# Fitting a nanobody to a DUF3768 protein

How does a binder cover greasy side chains when charged ones sit right beside them? This site, on a DUF3768 domain-containing protein from Sphingomonas, mixes phenylalanine, methionine and leucine with arginines and acids. Burying nonpolar surface is generally favorable, but polar groups cut off from water need new partners.

Target sequence: MPKDLRRAATIARLTEEFRFTGRGGEMYMTAGVAALPLATQRLIMDTVQLPGEFGPDNNPYFEGDFQAMTVHGHRVFWKIDYYPPDDDPSRDPDPADPAAVKRVLTIMLAEEY

Starting nanobody: DVQLVESGGGLVQPGGSLRLSCAASGRTDSILLTGWFRQAPGKAREFVVAINYSGYTDDAVSLEGRFTISRDNAKNTVYLQINSLRPEDTAVYYCASIALGVSYSNSDQKSYAYWGQGTLVTVSS

Modelled complex:
Amino acid sequence: MPKDLRRAATIARLTEEFRFTGRGGEMYMTAGVAALPLATQRLIMDTVQLPGEFGPDNNPYFEGDFQAMTVHGHRVFWKIDYYPPDDDPSRDPDPADPAAVKRVLTIMLAEEY
Amino acid sequence: DVQLVESGGGLVQPGGSLRLSCAASGRTDSILLTGWFRQAPGKAREFVVAINYSGYTDDAVSLEGRFTISRDNAKNTVYLQINSLRPEDTAVYYCASIALGVSYSNSDQKSYAYWGQGTLVTVSS
């Protein structure tokens, strides 16, 4: 496997672990998502938390840090941004190293992206 | 509001098993995830296991898989099966739930908005 694909697979695995566990970062909903019915919000979160499968057909280059879904007729996106673990702007995060990154997941409506 | 009521605690012998229940009532549609914590005398409360609505689970690694969580969505009830009990498992076990809409970590007790009263498990030889 090429080196850049191995790194992407590592990042995707760490991101999948974070999406379910919440460890190593923070999670946010936009106001538009928070205004949806609670049953819809729960299903969005259950979907965000479930493991994804990766393959060349569905995410060949950028694994596991952005997804679109439709839940109860609403178009919803989530994305992950990477920051230094101490929020020091002089340091570059390393998403492949859990000790060197803070993940921030944001869940939003498609029209808010 | 959400109420959580634990049951099933008691006295057991080492090597035995016990099943705890956590029944949720009230605004249960506001629950994202339900988990169990435990607190031994003189110790900090620690994460045991959590389960989301779809049944995916997050277990504390140090407990070696002896704790199995499950749920019955029709009854709004979460169960904790504790096997191969050891004296160090003696603790008050708390059911707790994370509410929708806040940042969370499954293992961080500060993420949990709703807590039961606790049920005592005593393992003695």

Every structure and binding outcome here comes from computation, not from measurement. Residues are numbered sequentially along each chain, without an antibody numbering scheme, and CDR1, CDR2 and CDR3 are the nanobody's binding loops. Each step changes the reference, the best design up to that point.

## Val102Ser

What happens when CDR3's Val102 becomes serine?

Result: Predicted binding is stronger, and this design becomes the reference. The valine only grazes the target's Met27, and serine makes no lasting contact, while the binder's Asp58 gains packing against the target's Thr21. A polar residue may suit this little-buried position, but the contacts leave the cause unclear.

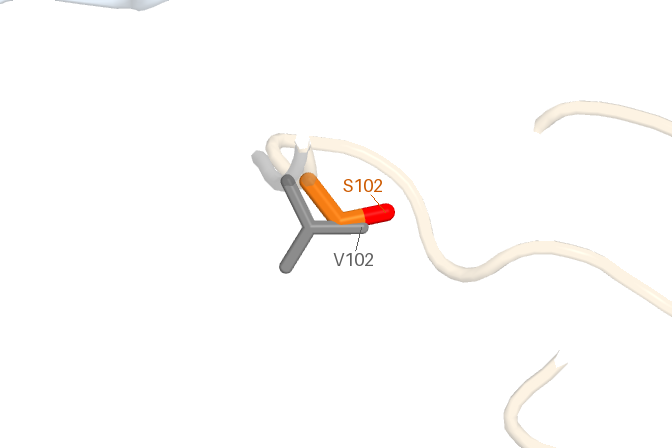
Val102Ser, with no target residue near enough to draw; close-ups show old side chains in gray, new ones in orange and target residues in blue. Dashes in these pictures mark polar contacts in a single prediction; the text goes by what most predictions agree on, which may be fewer bonds.

## Ser103Arg and Tyr104Phe

How does CDR3 fare with Ser103Arg and Tyr104Phe?

Result: The pair brings a large predicted loss. Arg103 trades serine's hydrogen bond to the target's Met27 backbone for contacts with its Glu26 and Tyr28. Phe104 still rests on the target's Met27 and Met45, but lacks tyrosine's hydrogen bonds to Gln49 and the Arg19 backbone. The missing hydroxyl may matter, though either change could be responsible.

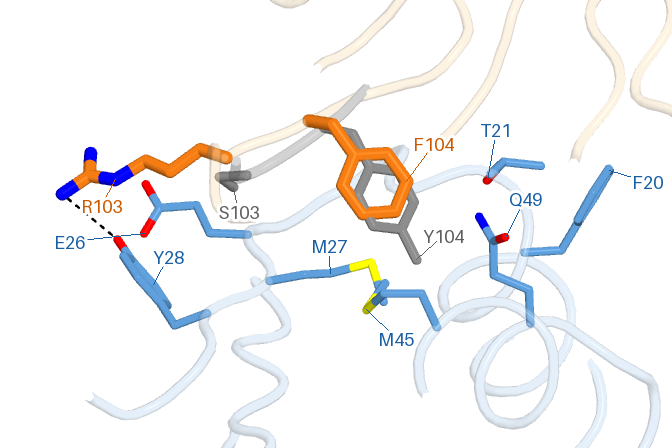
Ser103Arg and Tyr104Phe with the target's Glu26, Met27, Tyr28, Met45 and Gln49.

## Tyr104Ile and Ser105Gly

What about Tyr104Ile with Ser105Gly next door?

Result: Together they are expected to hurt badly. Isoleucine reaches the target's Met27 and Met45 but loses tyrosine's hydrogen bonds and its packing on Arg19, Thr21 and Gly22. Position 105 stays marginal. Nonpolar contact alone seems insufficient at 104, although glycine could also loosen the loop.

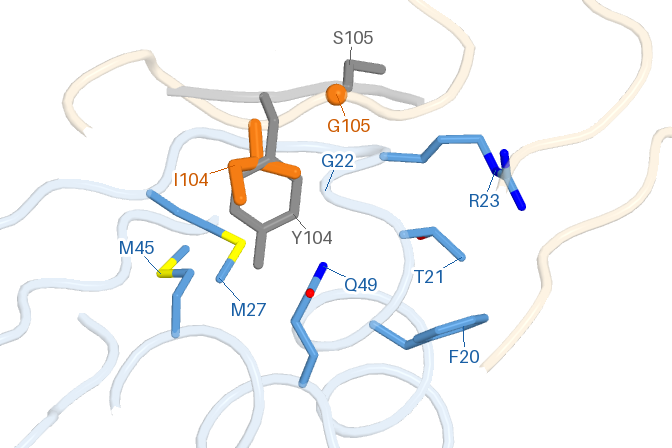
Tyr104Ile and Ser105Gly with the target's Thr21, Gly22, Met27, Met45 and Gln49.

## Ser107Arg

What does arginine do in place of CDR3's Ser107?

Result: Predicted binding is much weaker. Serine hydrogen-bonds to the target's Arg23, whereas arginine presses another positive charge against it. Repulsion and the lost bond are the likely causes.

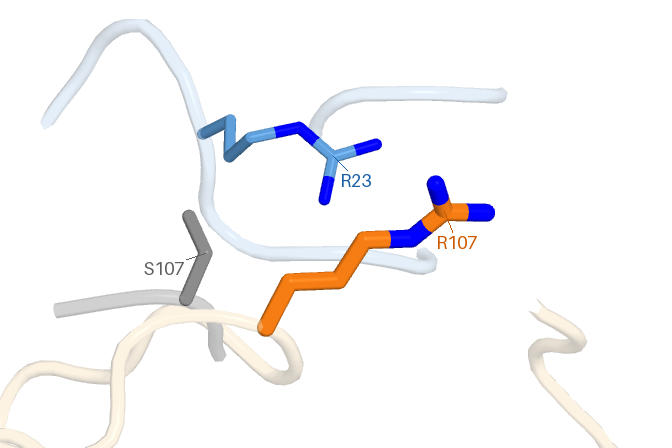
Ser107Arg beside the target's Arg23.

## Tyr53Gln

How does CDR2 respond to Tyr53Gln?

Result: The change is predicted to be harmless, but with no gain the reference stays. Glutamine lies against the target's Arg42 as tyrosine does, suggesting that this contact needs no aromatic ring.

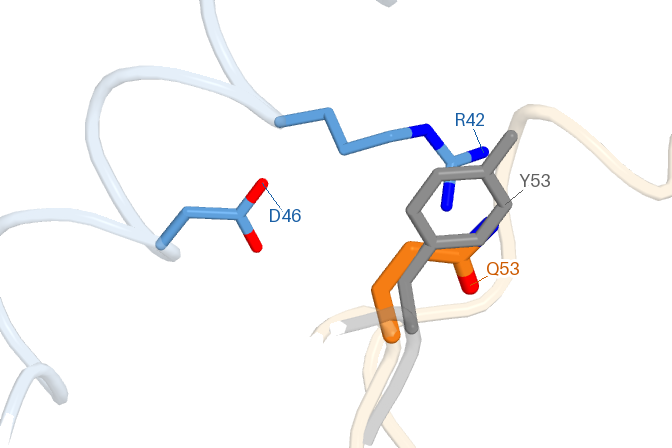
Tyr53Gln with the target's Arg42 and Asp46.

## Tyr56Ile

And if CDR2's Tyr56 becomes isoleucine?

Result: Predicted binding is about the same, so the reference keeps tyrosine. Both side chains cover the target's Phe20, Leu50 and Pro51, a nonpolar patch that apparently accepts either shape.

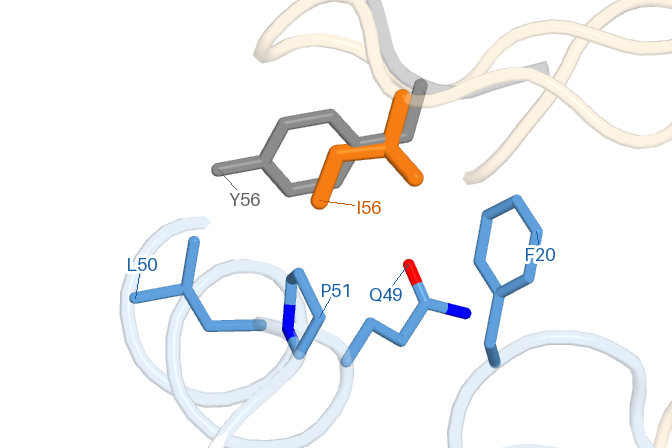
Tyr56Ile with the target's Phe20, Leu50 and Pro51.

## Ile31Thr and Asn106Glu

What follows from Ile31Thr in CDR1 and Asn106Glu in CDR3?

Result: The pair is expected neither to help nor to hurt, and is not kept. Position 31 loses its backbone hydrogen bond to the target's Arg42. Glu106 gives up asparagine's bond to the target's Phe20 backbone, keeps the backbone pairing with Thr21 and forms a salt bridge with Arg23. The binder's Asp58 loses its own bridge to that arginine, so one acid may simply replace the other.

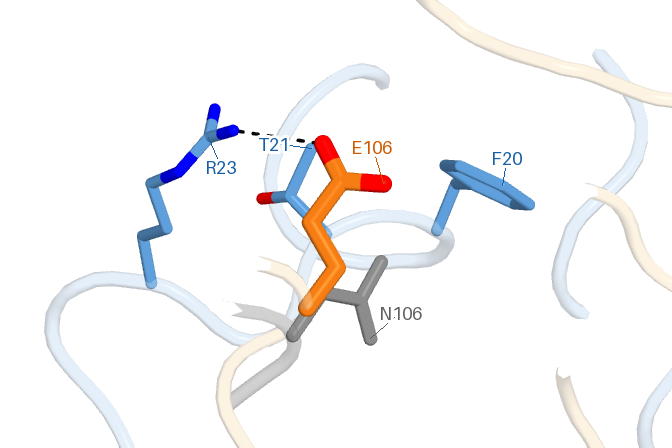
Asn106Glu with the target's Phe20, Thr21 and Arg23.

## Ser54Gly and Asp58Val

How do Ser54Gly and Asp58Val affect CDR2's fit?

Result: There is a large predicted loss. Ser54's hydrogen bond to the target's Asp46 disappears, as does Asp58's salt bridge to its Arg23. The nanobody adopts a different pose, with Val58 against the target's Gly22 and Glu26. Either polar link might help set the orientation.

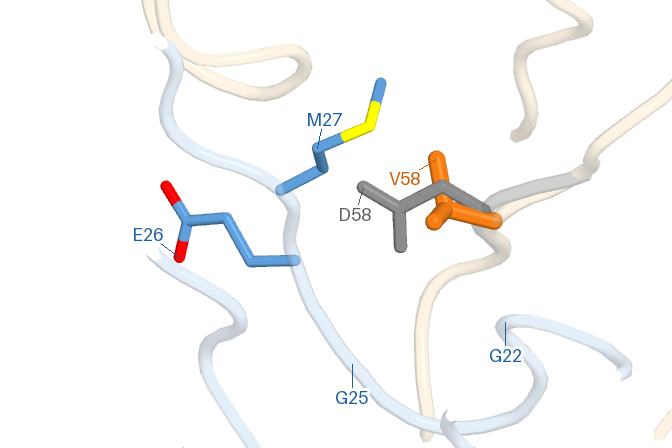
Asp58Val with the target's Gly22, Glu26 and Met27, the old binder laid onto the new pose.

## Leu100Phe and Asn106Phe

What if CDR3 carries both Leu100Phe and Asn106Phe?

Result: The combination is predicted to be very harmful. Leu100 packs against the target's Arg42 and Met45, and Asn106 hydrogen-bonds to its Phe20 and Thr21. The pose shifts, and neither phenylalanine holds a contact. One or both rings may be too bulky.

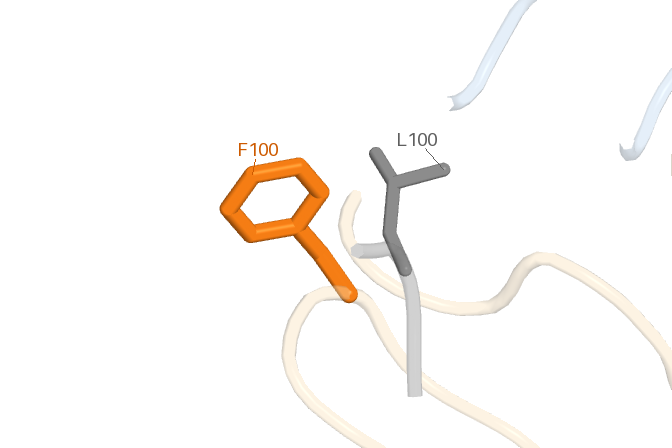
Leu100Phe, with the old binder laid onto the new pose and no target residue near enough to draw.

## Tyr53Ile

How does isoleucine compare with CDR2's Tyr53?

Result: Predicted binding is weaker. Isoleucine still packs against the target's Arg42, so the contacts do not explain the loss. Since glutamine is tolerated, a polar tip may suit these charged surroundings.

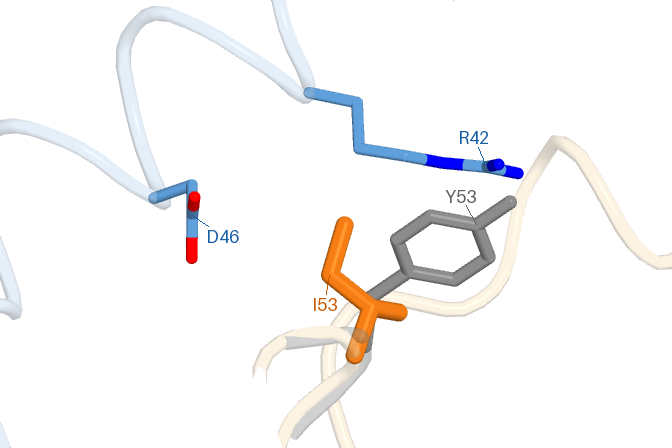
Tyr53Ile with the target's Arg42 and Asp46.

## Ser30Asn and Tyr56Asp

What comes of Ser30Asn in CDR1 with Tyr56Asp in CDR2?

Result: These changes are expected to hurt considerably. Asn30 turns a glancing touch on the target's Leu38 into packing, but Asp56 retains only Phe20, letting go of Leu50 and Pro51. A short acid probably covers this patch poorly, though its effect is not isolated.

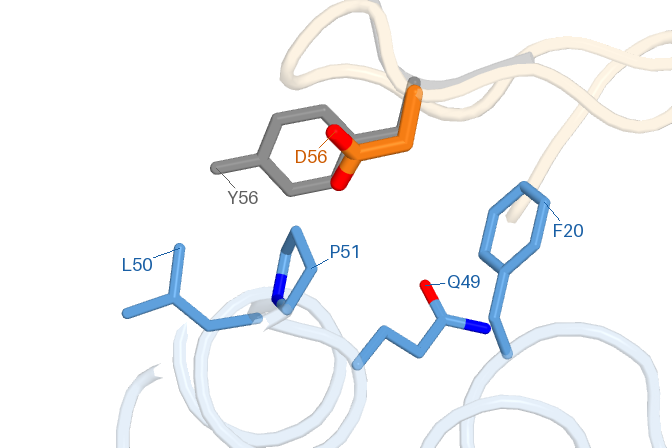
Tyr56Asp with the target's Phe20, Leu50 and Pro51.

## Tyr104Arg and Asn106Ser

How do Tyr104Arg and Asn106Ser play out in CDR3?

Result: Predicted binding is far weaker. Arg104 merely brushes the target's Thr21 and Gly22, losing tyrosine's hydrogen bonds and methionine contacts. Ser106 keeps only the backbone pairing with the target's Thr21. A charge likely suits the methionine surface poorly, but both changes remove contacts.

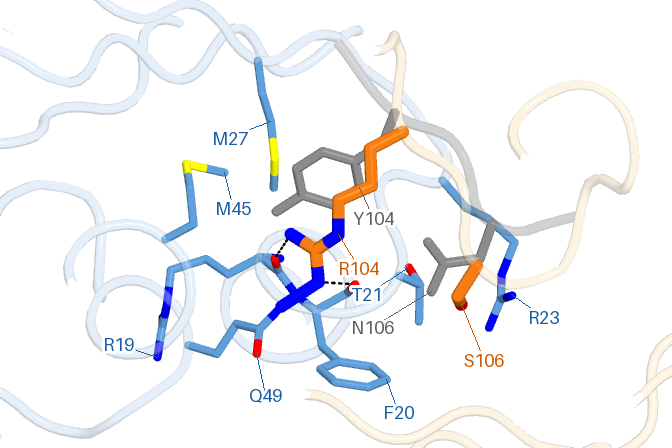
Tyr104Arg and Asn106Ser with the target's Arg19, Thr21, Met27, Met45 and Gln49.

## Arg27Lys and Ser105Ala

What is the effect of Arg27Lys in CDR1 and Ser105Ala in CDR3?

Result: The pair gives a predicted loss. Position 27 loses a faint touch on the target's Leu38, while Ala105 packs against its Arg23, which serine only skims. These small differences offer no clear explanation.

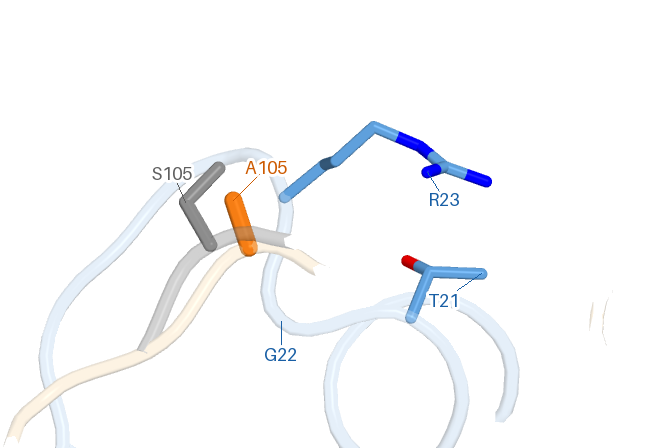
Ser105Ala with the target's Thr21, Gly22 and Arg23.

## Ser30Asp and Tyr104Val

What happens with Ser30Asp in CDR1 and Tyr104Val in CDR3?

Result: The outcome is a large predicted loss. Asp30 loses serine's light touch on the target, and Val104 reaches only the target's Met27. The binder's Ser103 also loses its hydrogen bond. Valine seems too short for tyrosine's role, although the acid may contribute.

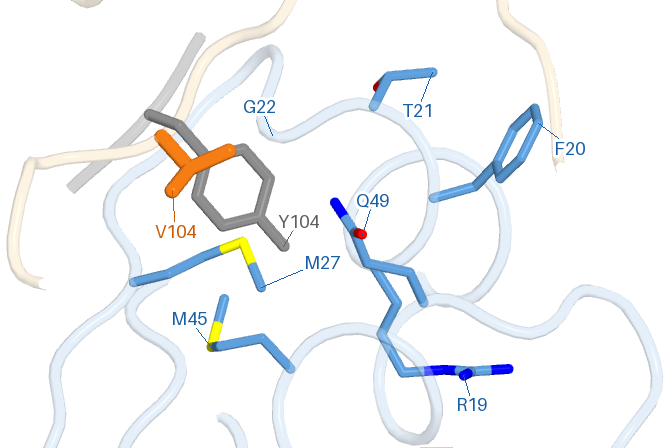
Tyr104Val with the target's Arg19, Met27, Met45 and Gln49.

## Asp29Tyr and Ser30Glu

How does CDR1 take Asp29Tyr and Ser30Glu?

Result: They are predicted to be strongly harmful. Tyr29 keeps the backbone hydrogen bond to the target's Arg42 and adds packing on Leu38, while position 30 remains peripheral. The binder's Tyr104 loses contact with the target's Thr21 and Gly22, but the local contacts do not account for so large a drop.

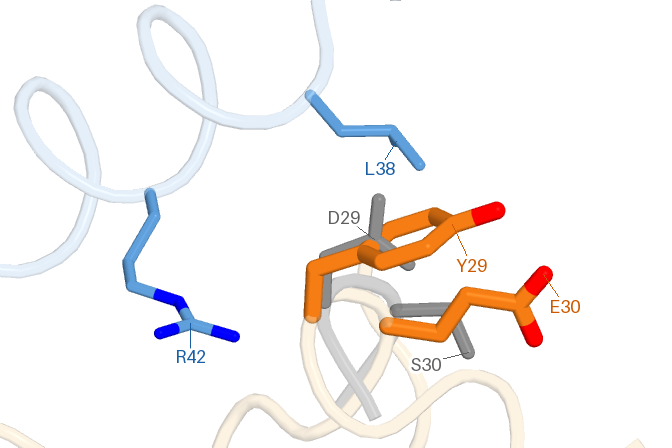
Asp29Tyr and Ser30Glu with the target's Leu38 and Arg42.

## Tyr56Arg and Thr57Ser

What do Tyr56Arg and Thr57Ser do in CDR2?

Result: The pair brings a predicted gain and becomes the reference. Arg56 loses the target's Leu50 but still covers Phe20 and Pro51, adding a salt bridge to Glu16 and a hydrogen bond to the Gln49 backbone. Position 57 only grazes the target's Phe20, before and after. Arginine's long stem and charged tip plausibly explain the gain, though it is not tested alone.

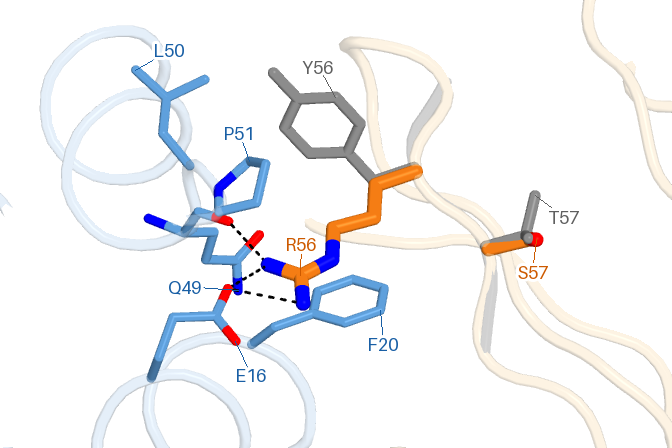
Tyr56Arg and Thr57Ser with the target's Glu16, Phe20, Gln49 and Pro51.

## Asn106Ile

How does isoleucine fare in place of CDR3's Asn106?

Result: Predicted binding is essentially unchanged, and the reference stands. Isoleucine loses the hydrogen bond to the target's Phe20 backbone, keeps the backbone pairing with Thr21 and adds packing on Arg23. Asparagine's side-chain bond appears replaceable.

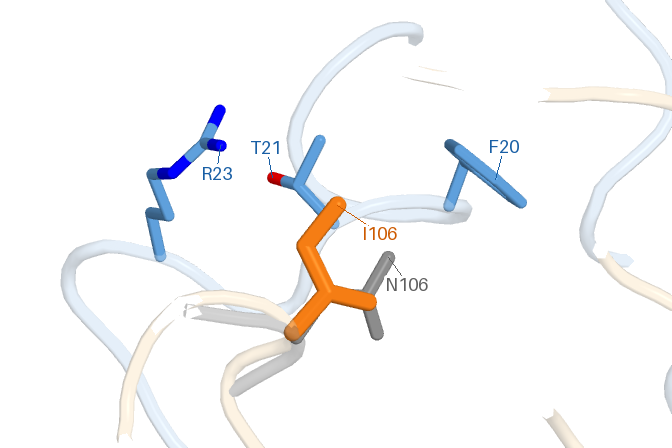
Asn106Ile with the target's Phe20, Thr21 and Arg23.

## Asp58Val

What does Asp58Val do on its own in CDR2?

Result: The change is expected to hurt severely. Valine still meets the target's Phe20 but loses the packing on Thr21 and the salt bridge to Arg23. This isolates position 58 and suggests that the charge pair matters greatly.

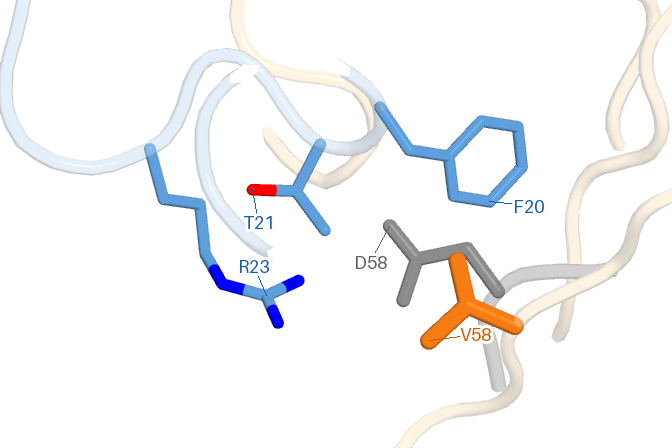
Asp58Val with the target's Phe20, Thr21 and Arg23.

## Tyr53Leu

And leucine in place of CDR2's Tyr53?

Result: It is predicted to be harmful. Packing on the target's Arg42 persists, while the binder's Arg56 loses contact with the target's Pro51. Leucine echoes isoleucine, supporting the inference that position 53 prefers some polarity.

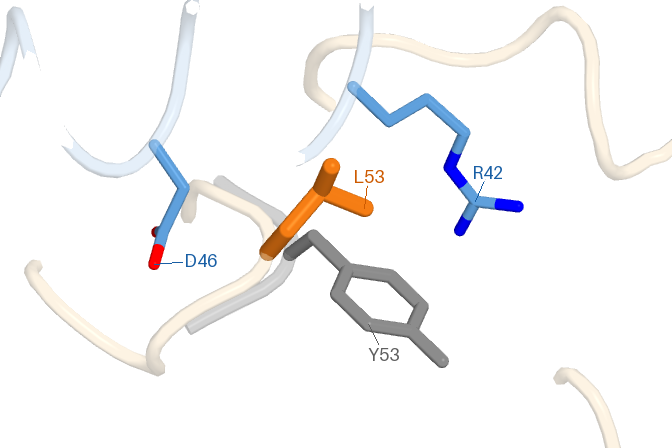
Tyr53Leu with the target's Arg42 and Asp46.

## The best design

The best design carries Val102Ser, Tyr56Arg and Thr57Ser. Its predicted binding is stronger than the starting nanobody's, and its interface is modelled with confidence.

Final sequence: DVQLVESGGGLVQPGGSLRLSCAASGRTDSILLTGWFRQAPGKAREFVVAINYSGRSDDAVSLEGRFTISRDNAKNTVYLQINSLRPEDTAVYYCASIALGSSYSNSDQKSYAYWGQGTLVTVSS

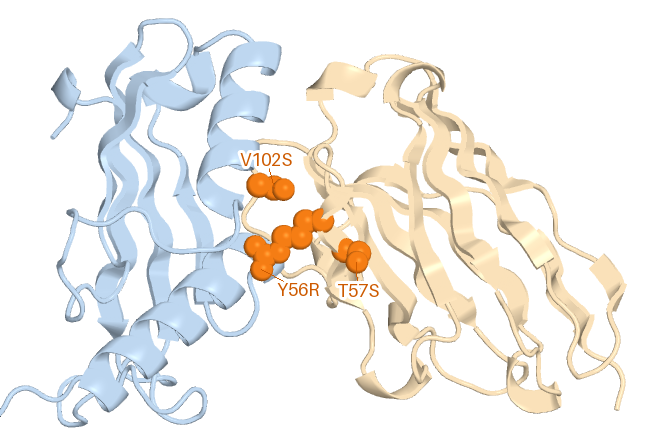
The whole final complex, with the target in pale blue, the binder in pale orange and side chains that differ from the start as orange spheres.

## What does this target want from a binder?

The predictions favor side chains that combine packing with a well-placed polar group. The binder's Tyr104 covers the target's Met27 and Met45 while hydrogen-bonding to Gln49 and the Arg19 backbone. Every design replacing it has much weaker predicted binding, though each carries another change too. Around the target's Arg23, the predictions favor an acid at binder position 58 and a small hydrogen-bonding residue at 107.

Binder position 56 appears to need enough nonpolar length to cover the target's Phe20 and Pro51, and arginine, paired with Ser57, also reaches the target's Glu16. Tyrosine or glutamine suits binder position 53, serine suits 102, and Leu100 supplies packing on the target's Arg42 and Met45. Binder position 106 accepts several side chains that keep its backbone pairing with the target's Thr21.

The predictions disfavor a positive charge at binder position 107, valine at 58 and purely aliphatic residues at 53. Less certainly, because the changes are paired, they also argue against a short acid at 56 and phenylalanines at 100 and 106 together.